# Tuning a minibinder against an Enterococcus BRCT domain

A phenylalanine stood out on one helix of the target, an aromatic ring in a site otherwise rich in threonine, serine and basic residues. The target was a BRCT domain-containing protein from Enterococcus, possibly a single domain of it, and the binder was an 82-residue minibinder.

Target sequence: MNQKYLVFTGTLSTMTRKQAQALVVALGGESQTSVTKQTTHLVIGASRPTLFDESHSFKYQMVEKMKNDGQTIQCIDERAFLEGAITELQRRVRNL

Starting binder: MSVVEEIEKEISKQFKLLKEFIKENPGISRKMAIHLFGTIVLDVFYQFEDELTPEILKKAKKIAKKYYKKLLKFLEELKKAQ

Computed backbone of the complex, before any changes:
């Protein structure tokens, strides 16, 4: 996960957010609590349904604004986050 | 630092970013600003989910109410400046 700056929003089903953040660091990435110009990925976990509109969390709204301003940020779900972690671990096993 | 103090620090940080976001997007309705604040509170509670005993949650909700009042004051002040 080198050069990846990840922000989390919503809930993960497989681990706590703190565990996921620690996993990012362990795999060579950076975990952020706020969306910044350095952010490369927003990991979107489950959220409670809303009855009033289709807007997402504040973090999602910040990311959408930044993408409109030309910043490249990937929105990924928990599955894609875990698959990225698996890929990095497999790379480390191959390089033993 | 206590868990309650950490929760307030994070709410304060996200609240500052929300105020900046609102200023940069003046078309945001009052309803939308309140909704985004609600999502901040929930997201901070998710950040600390391992530590939210009923007692800590009660204190965290009081903090959230304090910042909700700050939001309403900010929105009123912003409207007067227009």

All structures and effects on binding were computed, not measured. Each variant was compared with the parent sequence, meaning the best design up to that point, and only improvements were carried forward.

## 1. E24->Q

With E24->Q on the binder, predicted affinity roughly matched that of the parent sequence. E24, in helix 1, had only grazed target K65, so its charge probably contributed little. The glutamine made no lasting contact, and binder D43 lost some of its contacts at no evident cost.

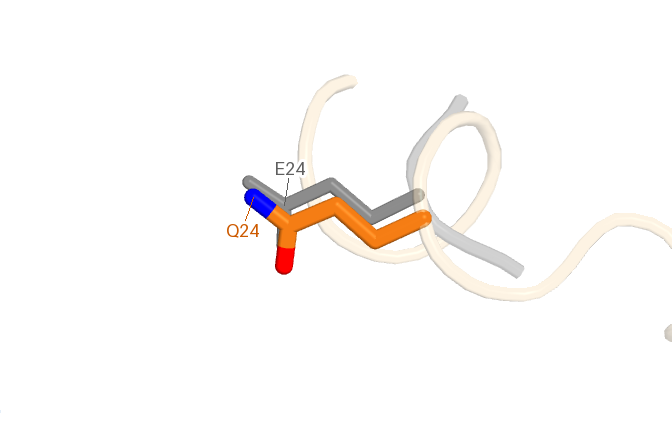
E24->Q, with the old side chain gray and the new one orange; target residues, blue in close-ups, were too distant to draw. Here and below, any dashes link polar atoms that lie close in one sampled model; the text goes by what most predictions agree on, which may be fewer bonds.

## 2. F21->L

F21->L seemed to hurt predicted binding badly. In helix 1, F21 had rested against target F58, Q61, M62 and K65. Leucine reached only F58 and M62, the binder shifted, and contacts with target S34 and T16 were lost. A smaller hydrophobic group apparently could not replace the broad ring.

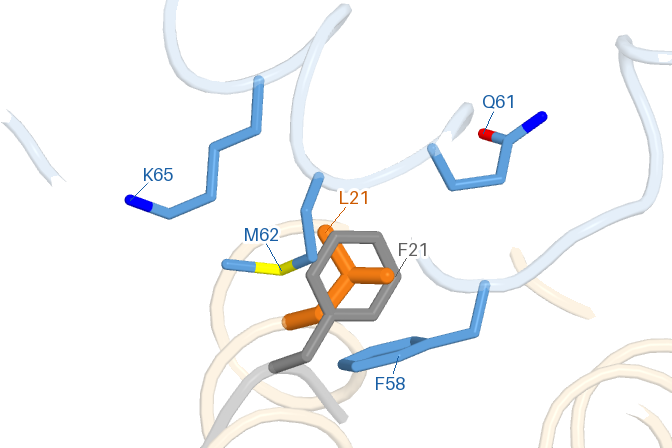
F21->L beside target F58, Q61, M62 and K65.

## 3. D43->Y

The D43->Y variant was expected to bind far more weakly than the parent sequence. D43, in helix 2, had formed salt bridges with target R17 and K59 and hydrogen bonds with T9 and the G10 backbone. The variant could not be placed reliably, perhaps because a bulky, neutral ring suited this basic pocket poorly.

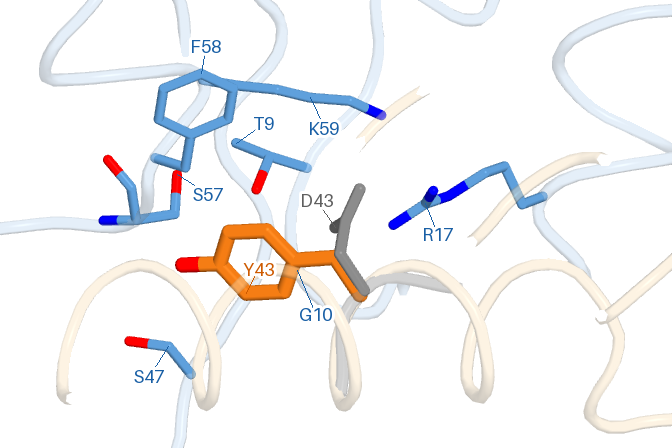
D43->Y laid onto the earlier pose, near target T9, G10, R17 and K59.

## 4. L17->V

Given L17->V, the binder was predicted to bind the target worse. This helix 1 position still touched target F58 and now reached M62, but hydrogen bonds from binder Q14 to target S34 and from binder D43 to target T9 disappeared. The short, beta-branched valine may have altered how the helices settled.

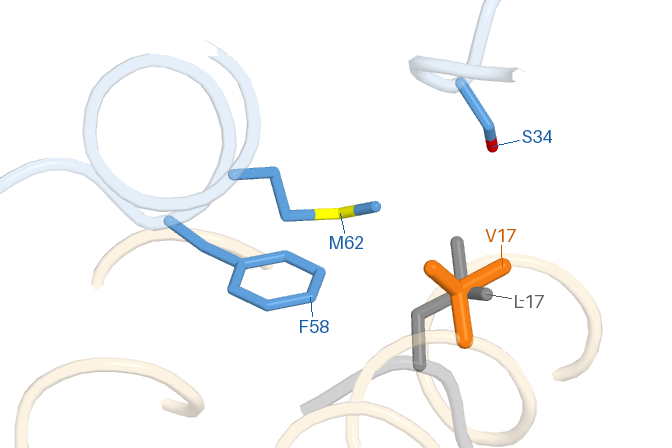
L17->V with target S34, F58 and M62.

## 5. K31->I

K31->I yielded a binder modelled to grip the target about as firmly as the parent sequence. Neither residue at this helix 2 position engaged the target consistently, which probably explained the tolerance. Binder E24 gained contact with target K65 without clear benefit.

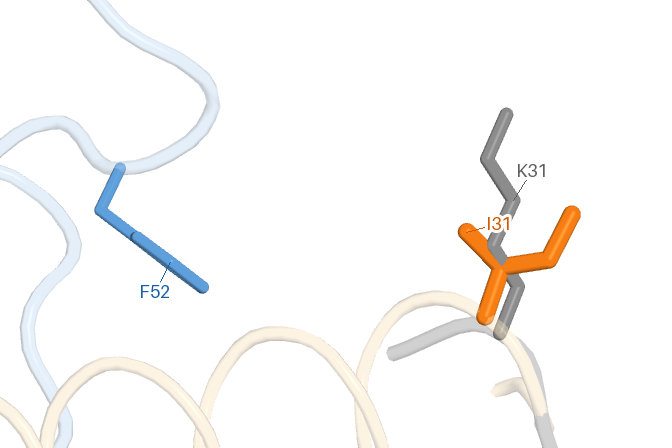
K31->I with target F52.

## 6. F21->M

After F21->M, the complex was predicted to form much less readily. The binder adopted a different pose, with methionine against target M66 and N68 instead of the patch around F58. As with leucine, the result suggested that the flat ring helped seat helix 1.

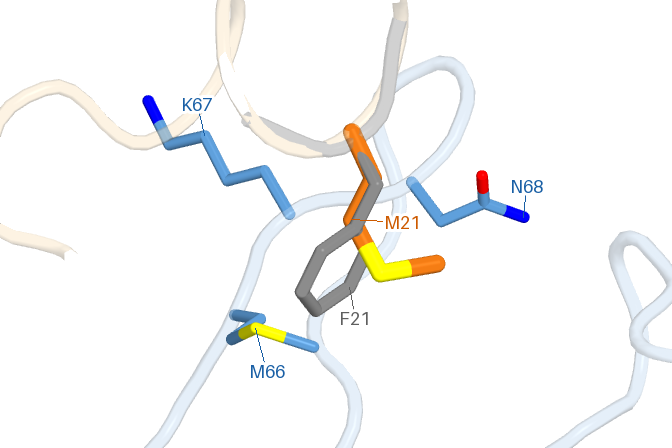
F21->M, with the old binder laid onto the new pose, near target M66, K67 and N68.

## 7. E10->K

With E10->K, computed affinity fell sharply. E10, in helix 1, had hydrogen-bonded to target T33, and no dependable arrangement emerged for the variant. Lysine cannot accept a hydrogen bond through its side chain, and its positive charge may also have been unwelcome at a basic site.

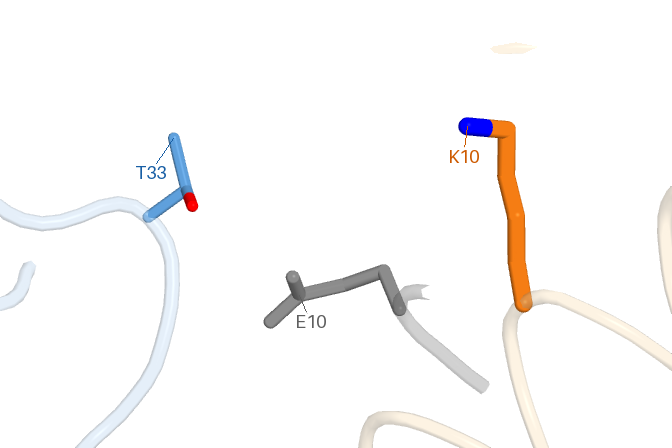
E10->K with target T33.

## 8. H35->Q

H35->Q looked neutral for predicted binding. The helix 2 histidine had only brushed target H56, whereas glutamine lay against target F52. The new contact brought no clear advantage, so H35 stayed.

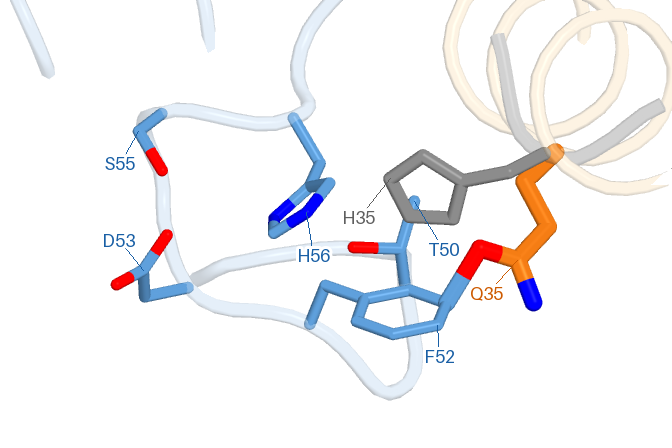
H35->Q near target F52, S55 and H56.

## 9. F21->K

The F21->K variant was expected to show far weaker binding than the parent sequence, and its position on the target was uncertain. Lysine removed the ring that had covered target F58 and M62, as leucine and methionine had done, and may have added repulsion from target K65.

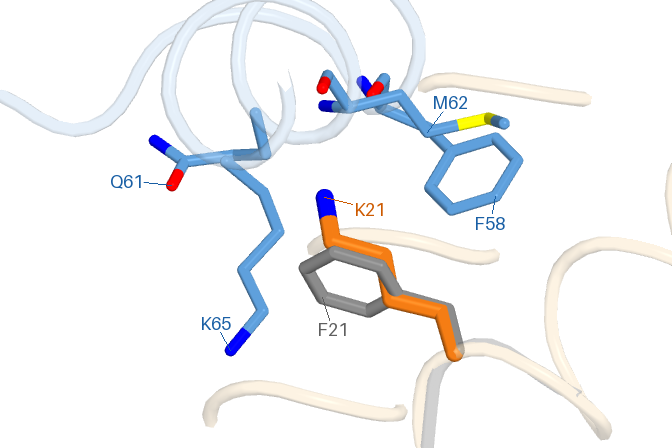
F21->K laid onto the earlier pose, with target F58, Q61, M62 and K65.

## 10. D43->N

Given D43->N, the binder was predicted to bind much worse, with no trustworthy placement. Asparagine is close to aspartate in size and can still form hydrogen bonds, but it could not supply the salt bridges to target R17 and K59. Together with the tyrosine result, this pointed to a need for negative charge.

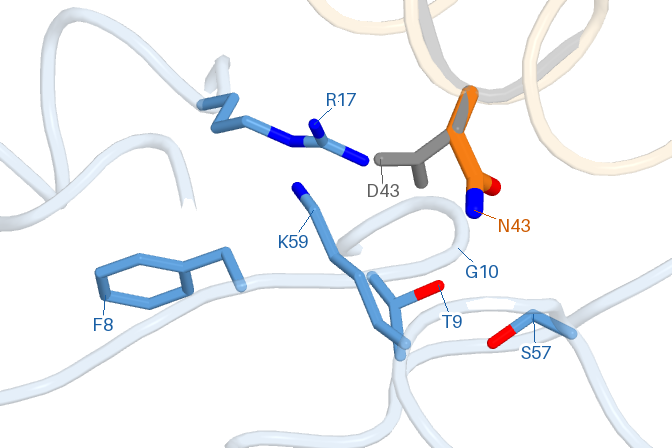
D43->N laid onto the earlier pose, among target T9, G10, R17 and K59.

## 11. L42->R

L42->R yielded a binder predicted to grip the target more firmly. In helix 2, L42 had made no persistent contact, whereas arginine lay against target F52. Binder E24 also gained a salt bridge to target K65. Arginine's long reach and its attraction to aromatic rings may have helped. This variant became the parent sequence.

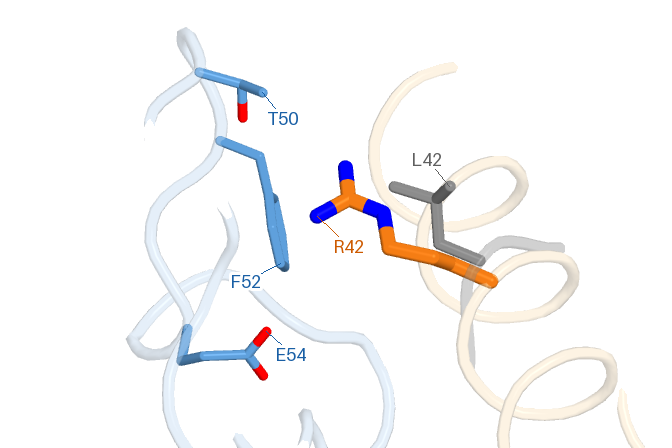
L42->R with target T50, F52 and E54.

## 12. E24->D

After E24->D, the modelled complex formed about as readily as that of the new parent sequence. The shorter aspartate still touched target K65 but lost the salt bridge. That bridge therefore seemed dispensable, and an unlikely main source of the gain from R42.

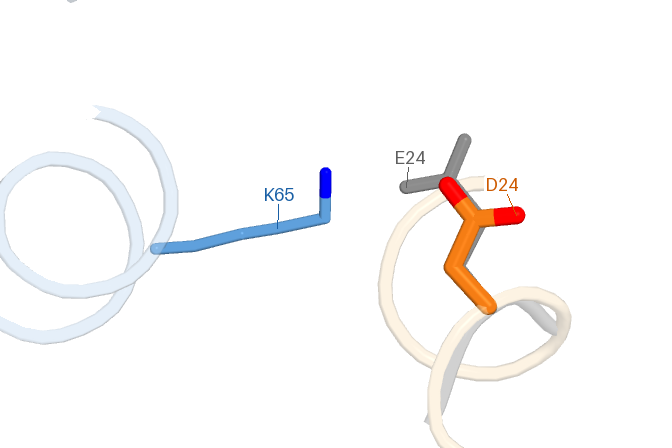
E24->D beside target K65.

## 13. T39->S

With T39->S, predicted affinity was essentially unchanged. Serine preserved this helix 2 position's contact with target S57 and its hydrogen bond to the backbone of target F58. Both side chains carry a hydroxyl, and threonine's extra methyl group apparently added little.

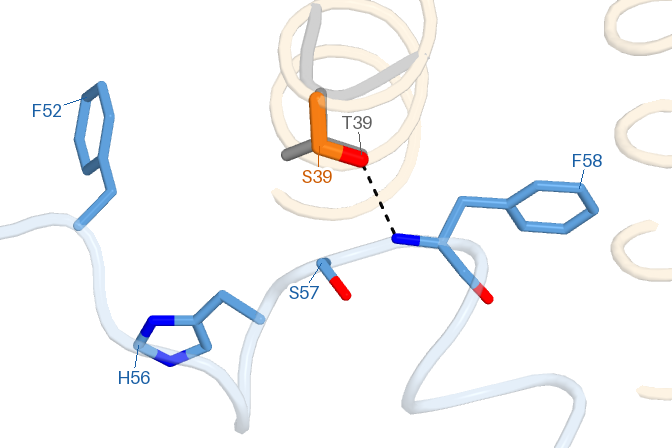
T39->S near target F52, H56, S57 and F58.

## 14. Q14->I

Q14->I appeared to damage predicted binding severely. In helix 1, Q14 had hydrogen-bonded to target S34 and the T33 backbone. Isoleucine touched target F58 instead, while binder D43 lost its backbone hydrogen bond to target R17 and binder Y46 left target G10. Nonpolar contact seemed a poor exchange for a polar anchor.

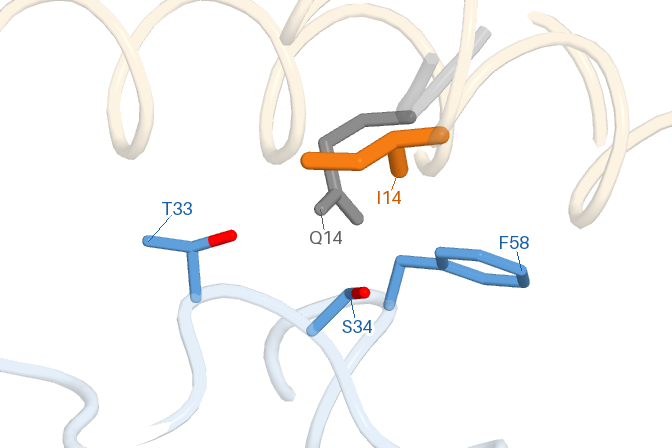
Q14->I with target T33, S34 and F58.

## 15. L17->E

The L17->E variant was expected to bind on a par with the parent sequence. Glutamate stayed against target F58 and added a hydrogen bond to S34, although binder D43 lost its packing against target K59. Unlike valine, leucine and glutamate are unbranched at the beta carbon, so shape may have mattered more than hydrophobicity.

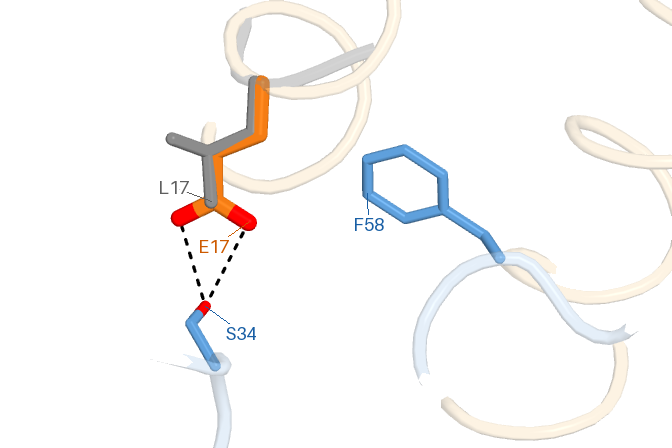
L17->E beside target S34 and F58.

## 16. Y46->S

Given Y46->S, the binder was predicted to bind less well. The helix 2 tyrosine had covered target G10, T11 and R17, whereas serine scarcely reached R17. Binder Q14 also lost its bond to the target T33 backbone. The small side chain probably left too much of this surface uncovered.

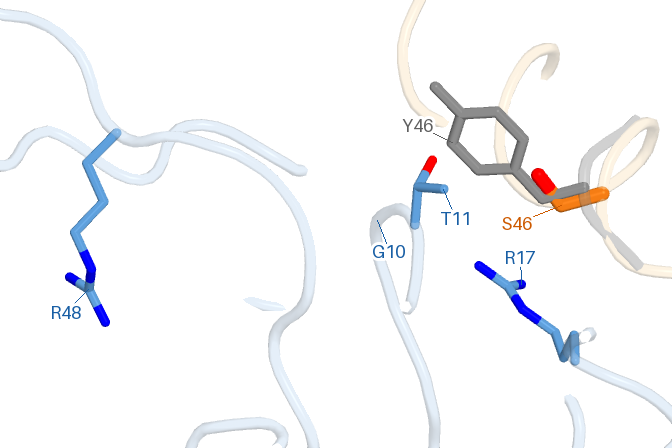
Y46->S with target G10, T11, R17 and R48.

## 17. Q47->Y

Q47->Y yielded a binder modelled to grip far less firmly. The helix 2 glutamine had hydrogen-bonded to target Q21, while tyrosine merely leaned on it. Losing that bond or adding bulk may have been costly, but binder Y46 gained a bond to the target L12 backbone, and the contacts did not fully explain so large a drop.

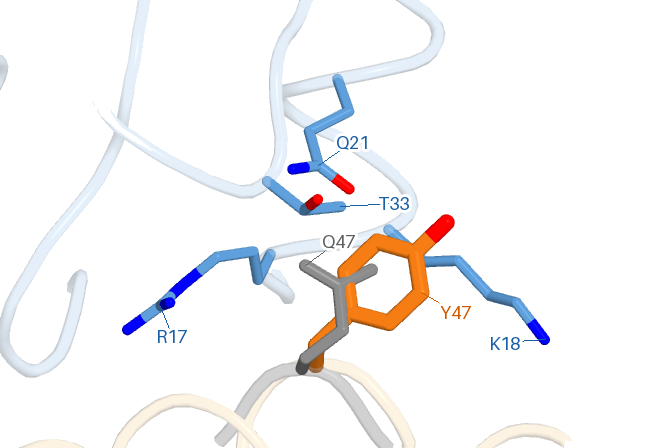
Q47->Y near target R17, K18, Q21 and T33.

## 18. K13->N

After K13->N, the complex was predicted to form about as readily as before. This helix 1 position lost its hydrogen bond to target T33, and binder D43 lost its packing against target K59. Neither interaction seemed essential in this setting.

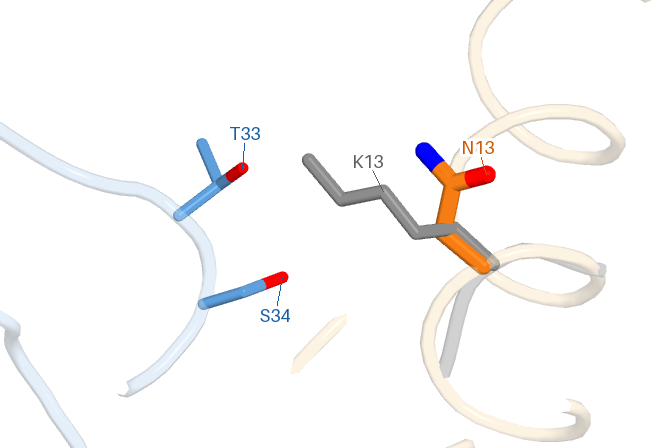
K13->N with target T33 and S34.

## 19. Q14->D

With Q14->D, predicted affinity increased over the parent sequence, and the mutation was kept. Aspartate retained the hydrogen bond to target S34, which isoleucine had lost, but gave up the one to the T33 backbone. Contacts alone did not explain the gain. Negative charge may have suited the basic surroundings, including target K59, although D14 formed no salt bridge.

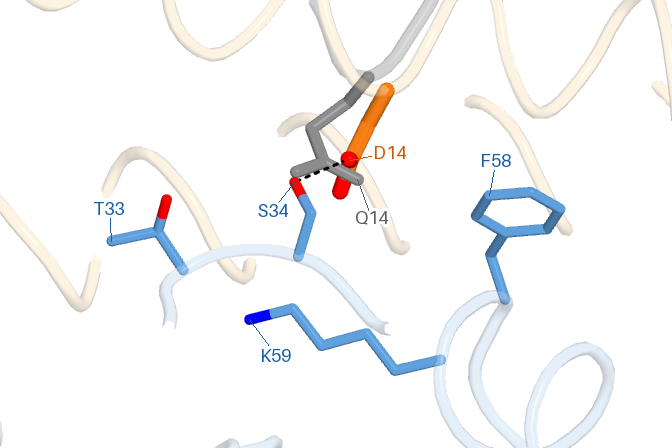
Q14->D with target T33, S34, F58 and K59.

## What the target wanted from a binder

The best design carried L42->R and Q14->D. It was predicted to bind far better than the starting binder, with a confidently modelled interface.

Final binder: MSVVEEIEKEISKDFKLLKEFIKENPGISRKMAIHLFGTIVRDVFYQFEDELTPEILKKAKKIAKKYYKKLLKFLEELKKAQ

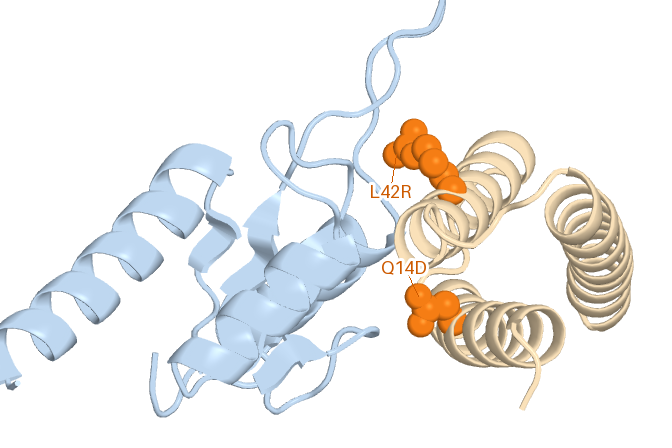
The final complex, with the target pale blue, the binder pale orange and the side chains from L42->R and Q14->D as orange spheres.

The predictions favored an aromatic ring at binder position 21, lying on the target helix around F58, and aspartate at binder position 43, facing target T9, G10 and R17. They also favored keeping binder E10 for target T33, binder Y46 over target G10 and T11, and binder Q47 for target Q21. Aspartate did best at binder position 14, beside target S34. Arginine beat leucine at binder position 42, although its contact with target F52 did not persist in the final model.

Binder L17, L18, L36 and I40 also surrounded target F58. Of these, only position 17 was varied, and it tolerated glutamate better than valine. Binder positions 13, 24, 31, 35 and 39 accepted the mutations tried. On the binder, the predictions argued against removing the rings at 21 and 46, neutralizing 43, reversing the charge at 10, placing beta-branched hydrophobic residues at 14 or 17, and putting a bulky ring at 47.